# Substitutions in a minibinder against an acyl dehydratase

The target, an acyl dehydratase from Microbacteriaceae: MTIAETSPVGTELATRTFGPITAQMLVRYSGVSGDLNPIHYDHTFATSAGYRGVFSQGMHHAALMASYVSDLLGPANMRGFLVKFHDQVWLGDVLRCSGKIVGIESGEDADAPLVKIALSMTAQDDRVVLTGEATGLLRDAAVFESDR

The starting 94-residue minibinder: DEDEDEDVKFWFRAEYLDKEDGNRIRFLVVIYEDEDGDLYMKITFYDEKTGKEKSLKIRLDPKNLEAVIENILKNLYLFEGLIDLLFAELEEEE

The two are predicted to dock like this:
Amino acid sequence: MTIAETSPVGTELATRTFGPITAQMLVRYSGVSGDLNPIHYDHTFATSAGYRGVFSQGMHHAALMASYVSDLLGPANMRGFLVKFHDQVWLGDVLRCSGKIVGIESGEDADAPLVKIALSMTAQDDRVVLTGEATGLLRDAAVFESDR
Amino acid sequence: DEDEDEDVKFWFRAEYLDKEDGNRIRFLVVIYEDEDGDLYMKITFYDEKTGKEKSLKIRLDPKNLEAVIENILKNLYLFEGLIDLLFAELEEEE
Repeated sequence: MTIAETSPVGTELATRTFGPITAQMLVRYSGVSGDLNPIHYDHTFATSAGYRGVFSQGMHHAALMASYVSDLLGPANMRGFLVKFHDQVWLGDVLRCSGKIVGIESGEDADAPLVKIALSMTAQDDRVVLTGEATGLLRDAAVFESDR
Repeated sequence: DEDEDEDVKFWFRAEYLDKEDGNRIRFLVVIYEDEDGDLYMKITFYDEKTGKEKSLKIRLDPKNLEAVIENILKNLYLFEGLIDLLFAELEEEE
């Protein structure tokens, strides 16, 4: 089998790590988002509510996953983004994003091909905190490269 | 009402799964162009347990489509606050 016949489907993309998640990050996010639920910044409130402590807002770490894939594809090439929330993100968590090409279609109007990327975000203890999917135009074949 | 000839330009979907009772909550943003070339953003919130659905439709300036997509992805936090407002104020105001 020659290298020229290889479909990009199955290609694992470069990973990216975010964090560790700090209280300052959550306080800043509460301020800009308008989500002032004290569960995200007041430890006593969070433990009184039955949680082990404050935890990240869902859209906070969803935005990290969105930035991961948009940096790979280019923001102008993004066409769709799906996120599914699984587990909470706690203070101190280190979050690793990964992506895998699971589909590719010819572009319309002789444009770049449209790719579908399966996404996941995993905490340091192997908790899957997000899964998702991105769809976008693949204009830079360097995304396929596994070289260093 | 029923817009079946829409040209979808961008979509974002978030699905929340409550592990305690298995309830699924969906949030969907769709940017589309209608038959007349007018650009809209439709935001839909759906709660499987209650069957409640809320939506909001906003007309967009078509000159800014790519910038809007980029800004949505960079500013997902805005939709978290909007979800709370849409659900609380449209449904339980009284």

The site combined a target strand, Arg79 to Phe85, with neighboring helices and loops bearing Tyr29, Asp35, Met59, Pro75 and Met78. The binder's first strand paired with the target strand through backbone hydrogen bonds, and its helix lay alongside. All structures and outcomes here were computed, not measured.

Each candidate was compared with the parent sequence, the best design up to that point.

## 1. Glu15Pro

Binder Glu15 packed on target Leu82 and Lys84 and made backbone hydrogen bonds with Val83 and Phe85. The calculation strongly disfavored proline, yielding no reliable pose. Proline lacks an amide hydrogen, so it probably disrupted the strand pairing.

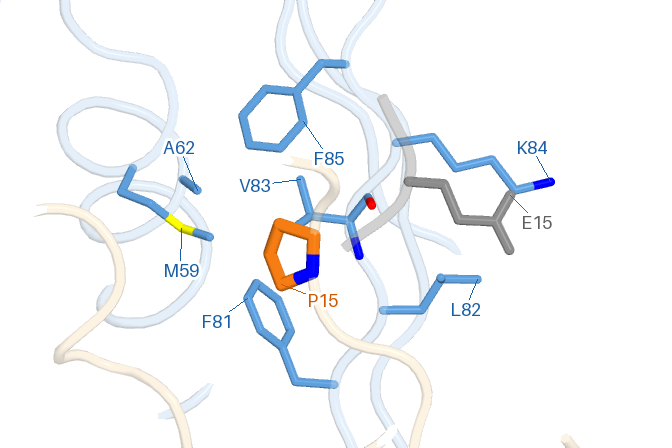
Glu15Pro on the parent's pose near target Leu82 to Phe85, with the old side chain gray, the new orange and target residues blue. In every panel, a dashed line is a polar contact in that particular model; the description keeps to bonds found in a majority of the models.

## 2. Phe10Tyr/Glu66Phe/Glu80Ile

Binder Phe10 touched target Met78 and Arg79, and Glu66 touched Ala76. Glu80 packed on target Met59 and hydrogen-bonded to its backbone, close to the similarly charged Asp35. This candidate was strongly disfavored and could not be placed confidently. Isoleucine cannot supply that hydrogen bond, though any of the substitutions could have been responsible.

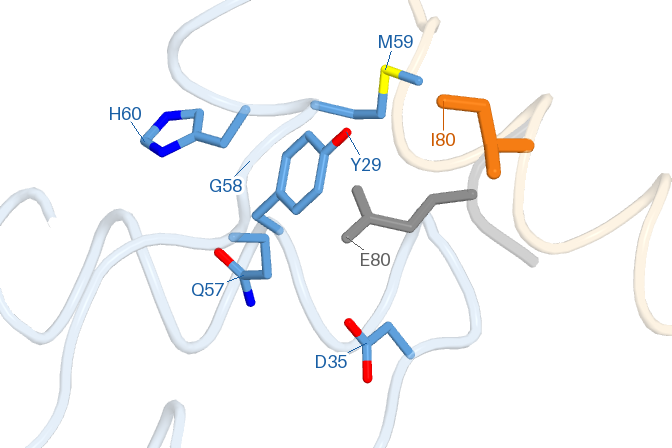
Glu80Ile on the parent's pose, near target Tyr29, Asp35 and Met59.

## 3. Phe10Tyr/Arg13Leu/Glu80Phe

Besides Phe10 and Glu80, this changed binder Arg13, which packed on target Leu82 and paired with the backbone of Phe81 and Val83. The calculation disfavored the set, and the pose was again uncertain. Candidates 2 and 3 shared both Phe10Tyr and a nonpolar residue 80, leaving the cause unresolved.

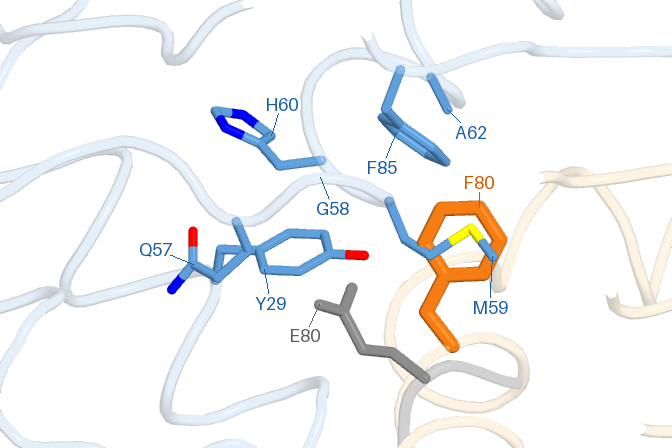
Glu80Phe on the parent's pose, near target Tyr29, Met59 and His60.

## 4. Leu73Tyr

Binder Leu73, on the helix, rested against target Met78 and Phe81. Tyrosine was disfavored. It reached target Ser70, Pro75 and Met78 and hydrogen-bonded to the Pro75 backbone, but lost Phe81. The ring may have been too bulky to let the helix settle.

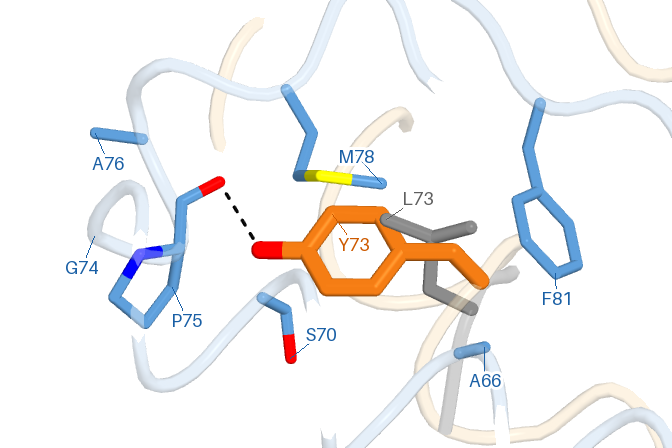
Leu73Tyr among target Ser70, Pro75, Met78 and Phe81.

## 5. Tyr16Phe/Leu76Lys

Binder Tyr16 lay against target Phe85, and Leu76 against Ala63. The pair was disfavored by the calculation. Phe16 kept its contact, but Lys76 only grazed target Val32, and the binder shifted. Placing a charge on a nonpolar patch was a plausible, though unisolated, cause.

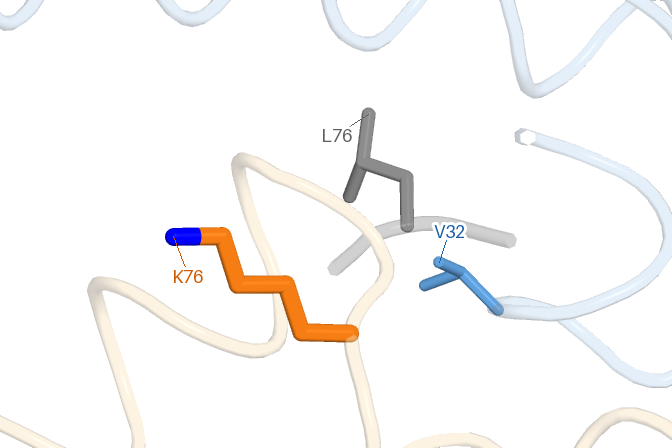
Leu76Lys near target Val32, with the old binder laid onto the new pose.

## 6. Glu15Lys/Glu70Asp/Glu80Gln

Three binder glutamates changed: Glu15 in the paired strand, Glu70 against target Pro75, and Glu80 beside target Met59. The calculation strongly disfavored the result and found no dependable pose. Glutamine should have eased repulsion from target Asp35, but any such benefit did not rescue the combination.

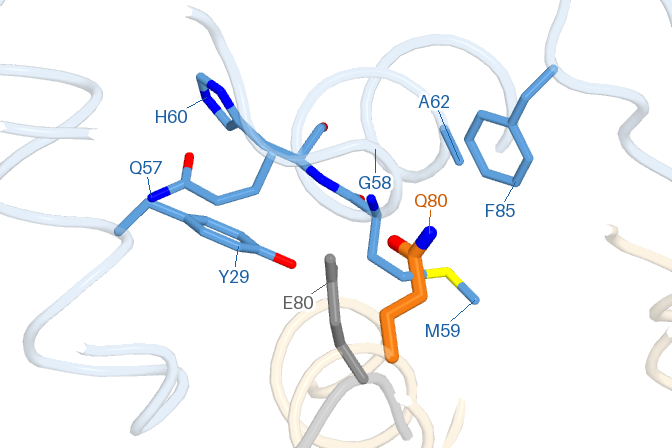
Glu80Gln on the parent's pose, near target Tyr29, Met59 and His60.

## 7. Phe12Trp/Glu15Pro/Leu17Ile

Binder Phe12 packed among target Met59, Phe81 and Val83, Glu15 paired with the target strand, and Leu17 brushed Phe85. This trio was strongly disfavored, with no trustworthy pose. Glu15Pro had done as much alone, so little could be learned about its companions.

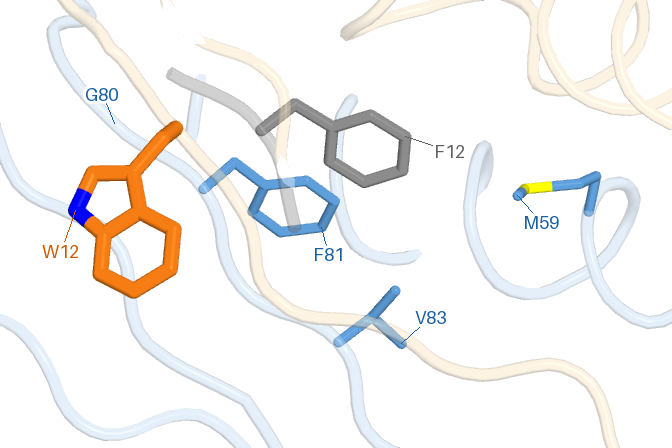
Phe12Trp on the parent's pose, near target Met59, Phe81 and Val83.

## 8. Glu80Asp

This shortened the binder side chain that bonded to the backbone of target Met59. The calculation had no clear preference, and the parent stayed. Asp80 hydrogen-bonded to target Tyr29 instead, still touching Met59 and still near Asp35. One polar contact apparently compensated for the other.

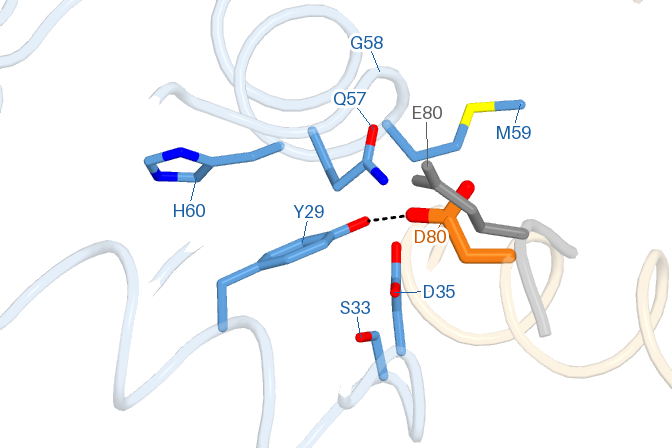
Glu80Asp among target Tyr29, Asp35 and Met59.

## 9. Tyr77Phe

Binder Tyr77 packed on target Tyr29, Val32 and Ser33, and its backbone hydrogen-bonded to Tyr29. Phenylalanine was neither favored nor disfavored, and was not retained. All those contacts survived, suggesting that the hydroxyl contributed little.

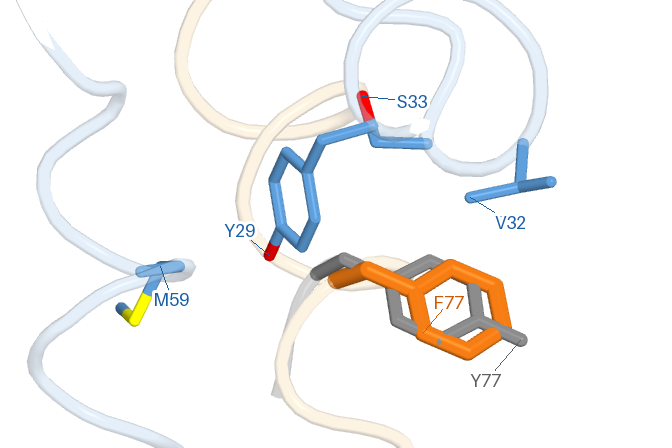
Tyr77Phe against target Tyr29, Val32 and Ser33.

## 10. Tyr16Trp/Asp84Gln

Binder Tyr16 touched target Phe85, while Asp84 sat near another negative charge, target Asp35. The calculation favored this candidate, which became the parent sequence. Trp16 reached both Met59 and Phe85 on the target, and neutral Gln84 packed on Asp35. Wider packing, relieved repulsion or both may have helped.

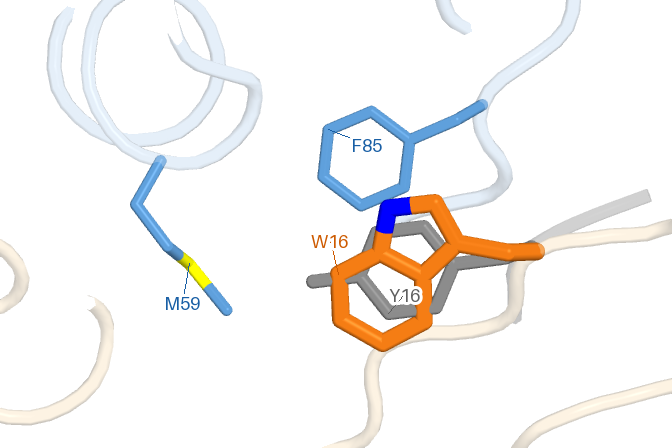
Tyr16Trp beside target Met59 and Phe85.

## 11. Phe12Trp/Tyr77Ile

In the new parent, binder Phe12 touched target Met59 and Phe81, and Tyr77 covered Tyr29, Val32 and Ser33. These substitutions were strongly disfavored. Trp12 kept its partners, but Ile77 made no lasting contact, and binder Glu80 lost its bond to target Met59. Removing the ring at 77 seemed the likelier cause, although tryptophan may have contributed.

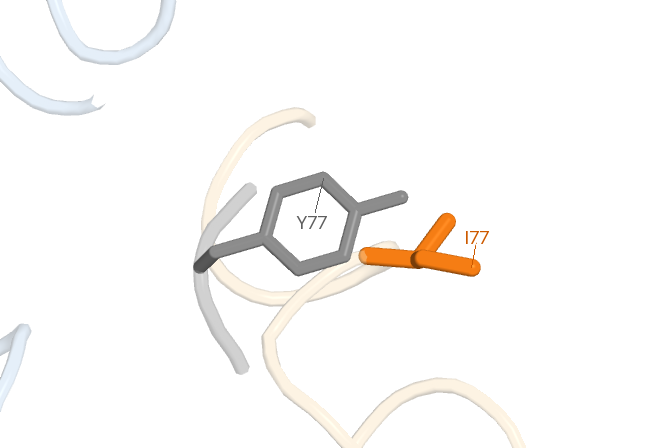
Tyr77Ile, with the old binder laid onto the new pose and no target residue close enough to draw.

## 12. Leu73Val

Binder Leu73 still packed on target Met78 and Phe81. Valine was favored by the calculation and carried forward. It touched only Met78, but binder Lys74 now reached target Pro75, and Leu76 reached Met59 and Phe81. Some contacts disappeared, including binder Trp16's with target Met59. Taken with the tyrosine result, this suggested that a small residue let the helix seat better.

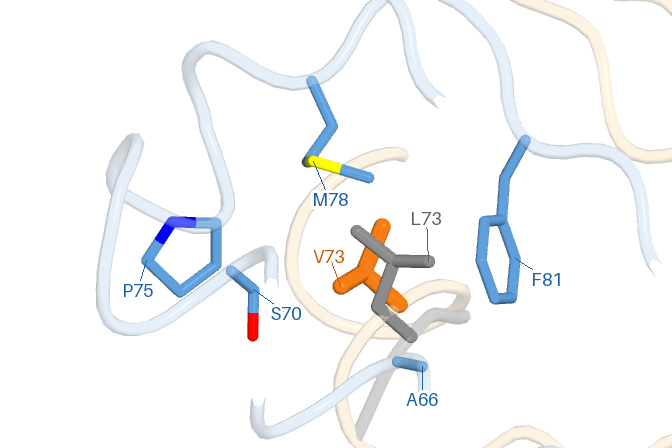
Leu73Val near target Pro75, Met78 and Phe81.

## 13. Ile69Arg

Binder Ile69 lay on target Met78. Arginine left the assessment essentially unchanged and was not adopted. It packed on target Arg79, bringing like charges together, while gains and losses elsewhere may have balanced out.

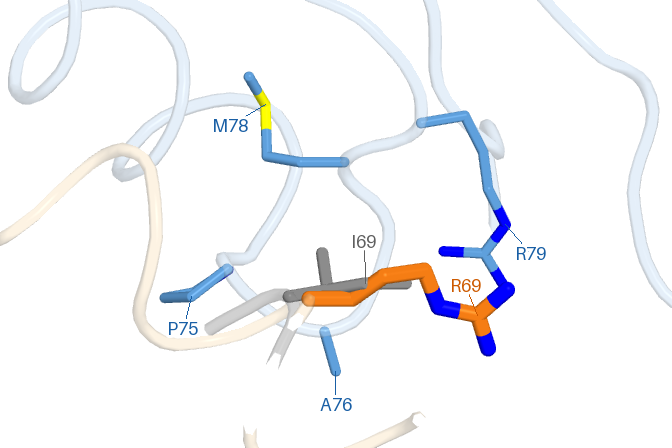
Ile69Arg beside target Met78 and Arg79.

## 14. Ile69Arg/Glu70Ala

The same substitution at binder Ile69 came with a trimming of Glu70, which touched target Pro75. Again the calculation leaned neither way, and the parent stood. Arg69 met target Arg79 as before, and Ala70 still reached Pro75, so that contact apparently needed no long side chain.

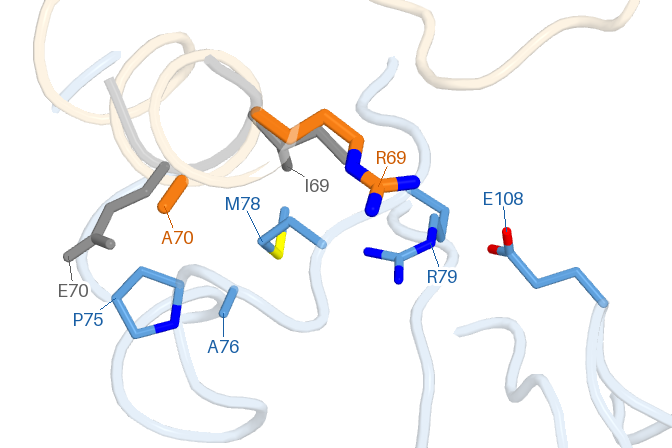
Ile69Arg/Glu70Ala near target Pro75, Ala76, Met78 and Arg79.

## 15. Glu15Arg/Lys74Arg/Gln84Ile

Binder Glu15 packed on target Leu82 and Lys84, Lys74 touched Pro75, and Gln84 now only skimmed Asp35. The calculation strongly disfavored the combination. Arg15 preserved the strand pairing but lost target Lys84, Arg74 scarcely reached Pro75, and Ile84 packed on Asp35. Binder Lys19 also lost its hydrogen bond to the target His86 backbone. Repulsion from target Lys84 would fit both this and the Glu15Lys candidate, but neither substitution was tested alone.

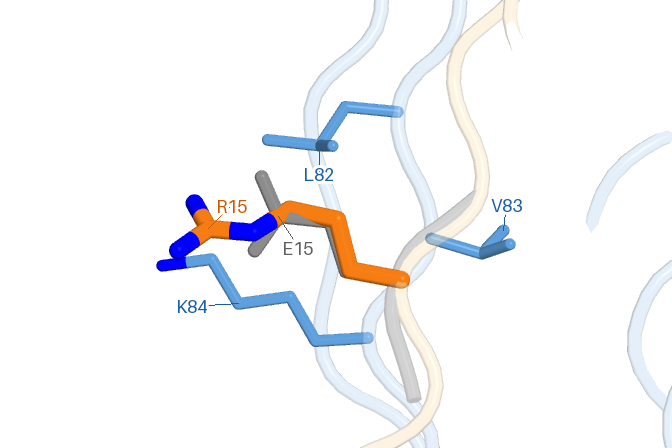
Glu15Arg beside target Leu82, Val83 and Lys84.

## 16. Phe45Leu/Glu70Ala/Gln84Asn

Binder Phe45 had no persistent target contact, Glu70 touched target Pro75, and Gln84 grazed Asp35. Favored by the calculation, this candidate replaced the parent. Leu45 stayed off the interface, Asn84 remained peripheral, and Ala70 packed on target Pro75 and Ala76. Binder Glu66 gained salt bridges to target Arg79 and Arg139, and Glu80 recovered its bond to Met59. Alanine may have allowed a closer approach, but it had made no clear difference alongside Arg69, so the credit belonged to the set.

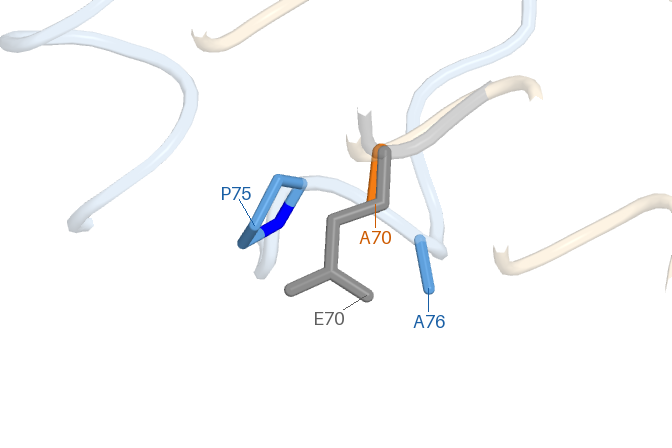
Glu70Ala against target Pro75 and Ala76.

## The resulting design

Candidate 16 was the best overall: DEDEDEDVKFWFRAEWLDKEDGNRIRFLVVIYEDEDGDLYMKITLYDEKTGKEKSLKIRLDPKNLEAVIANIVKNLYLFEGLINLLFAELEEEE

It carried Tyr16Trp/Phe45Leu/Glu70Ala/Leu73Val/Asp84Asn relative to the start, over which the calculation strongly favored it, and its predicted interface was confident.

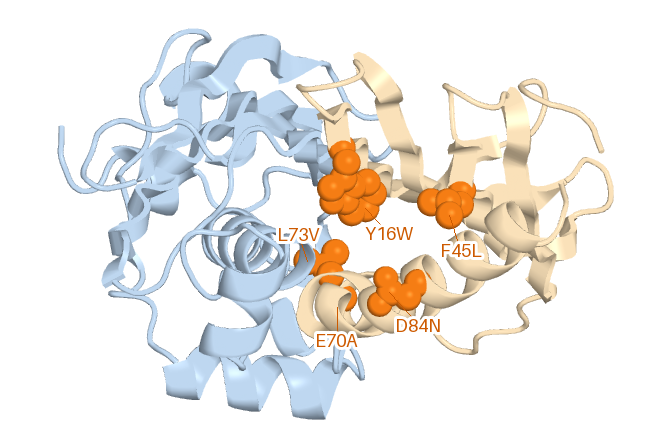
The whole final complex, with the target pale blue, the binder pale orange and side chains differing from the start as orange spheres.

## What this target wants

The predictions favored an intact strand, with binder positions 11, 13 and 15 pairing along target Arg79 to Phe85, and no proline at 15. Aromatic residues at binder positions 10, 12 and 16 covered target Met78, Met59, Phe81 and Phe85.

On the binder helix, they favored compact valine over leucine or tyrosine at 73, and accepted either tyrosine or phenylalanine at 77, against target Tyr29. The best design also had alanine at 70, nonpolar leucine at 76, glutamate at 66 facing two target arginines, and a neutral amide at 84 near target Asp35. Either acid suited binder position 80, hydrogen-bonding to target Met59 or Tyr29.

Positive charge at binder position 15 or 76, loss of the ring at 77 and loss of the acid at 80 appeared only in disfavored combinations, making them suspected liabilities to avoid.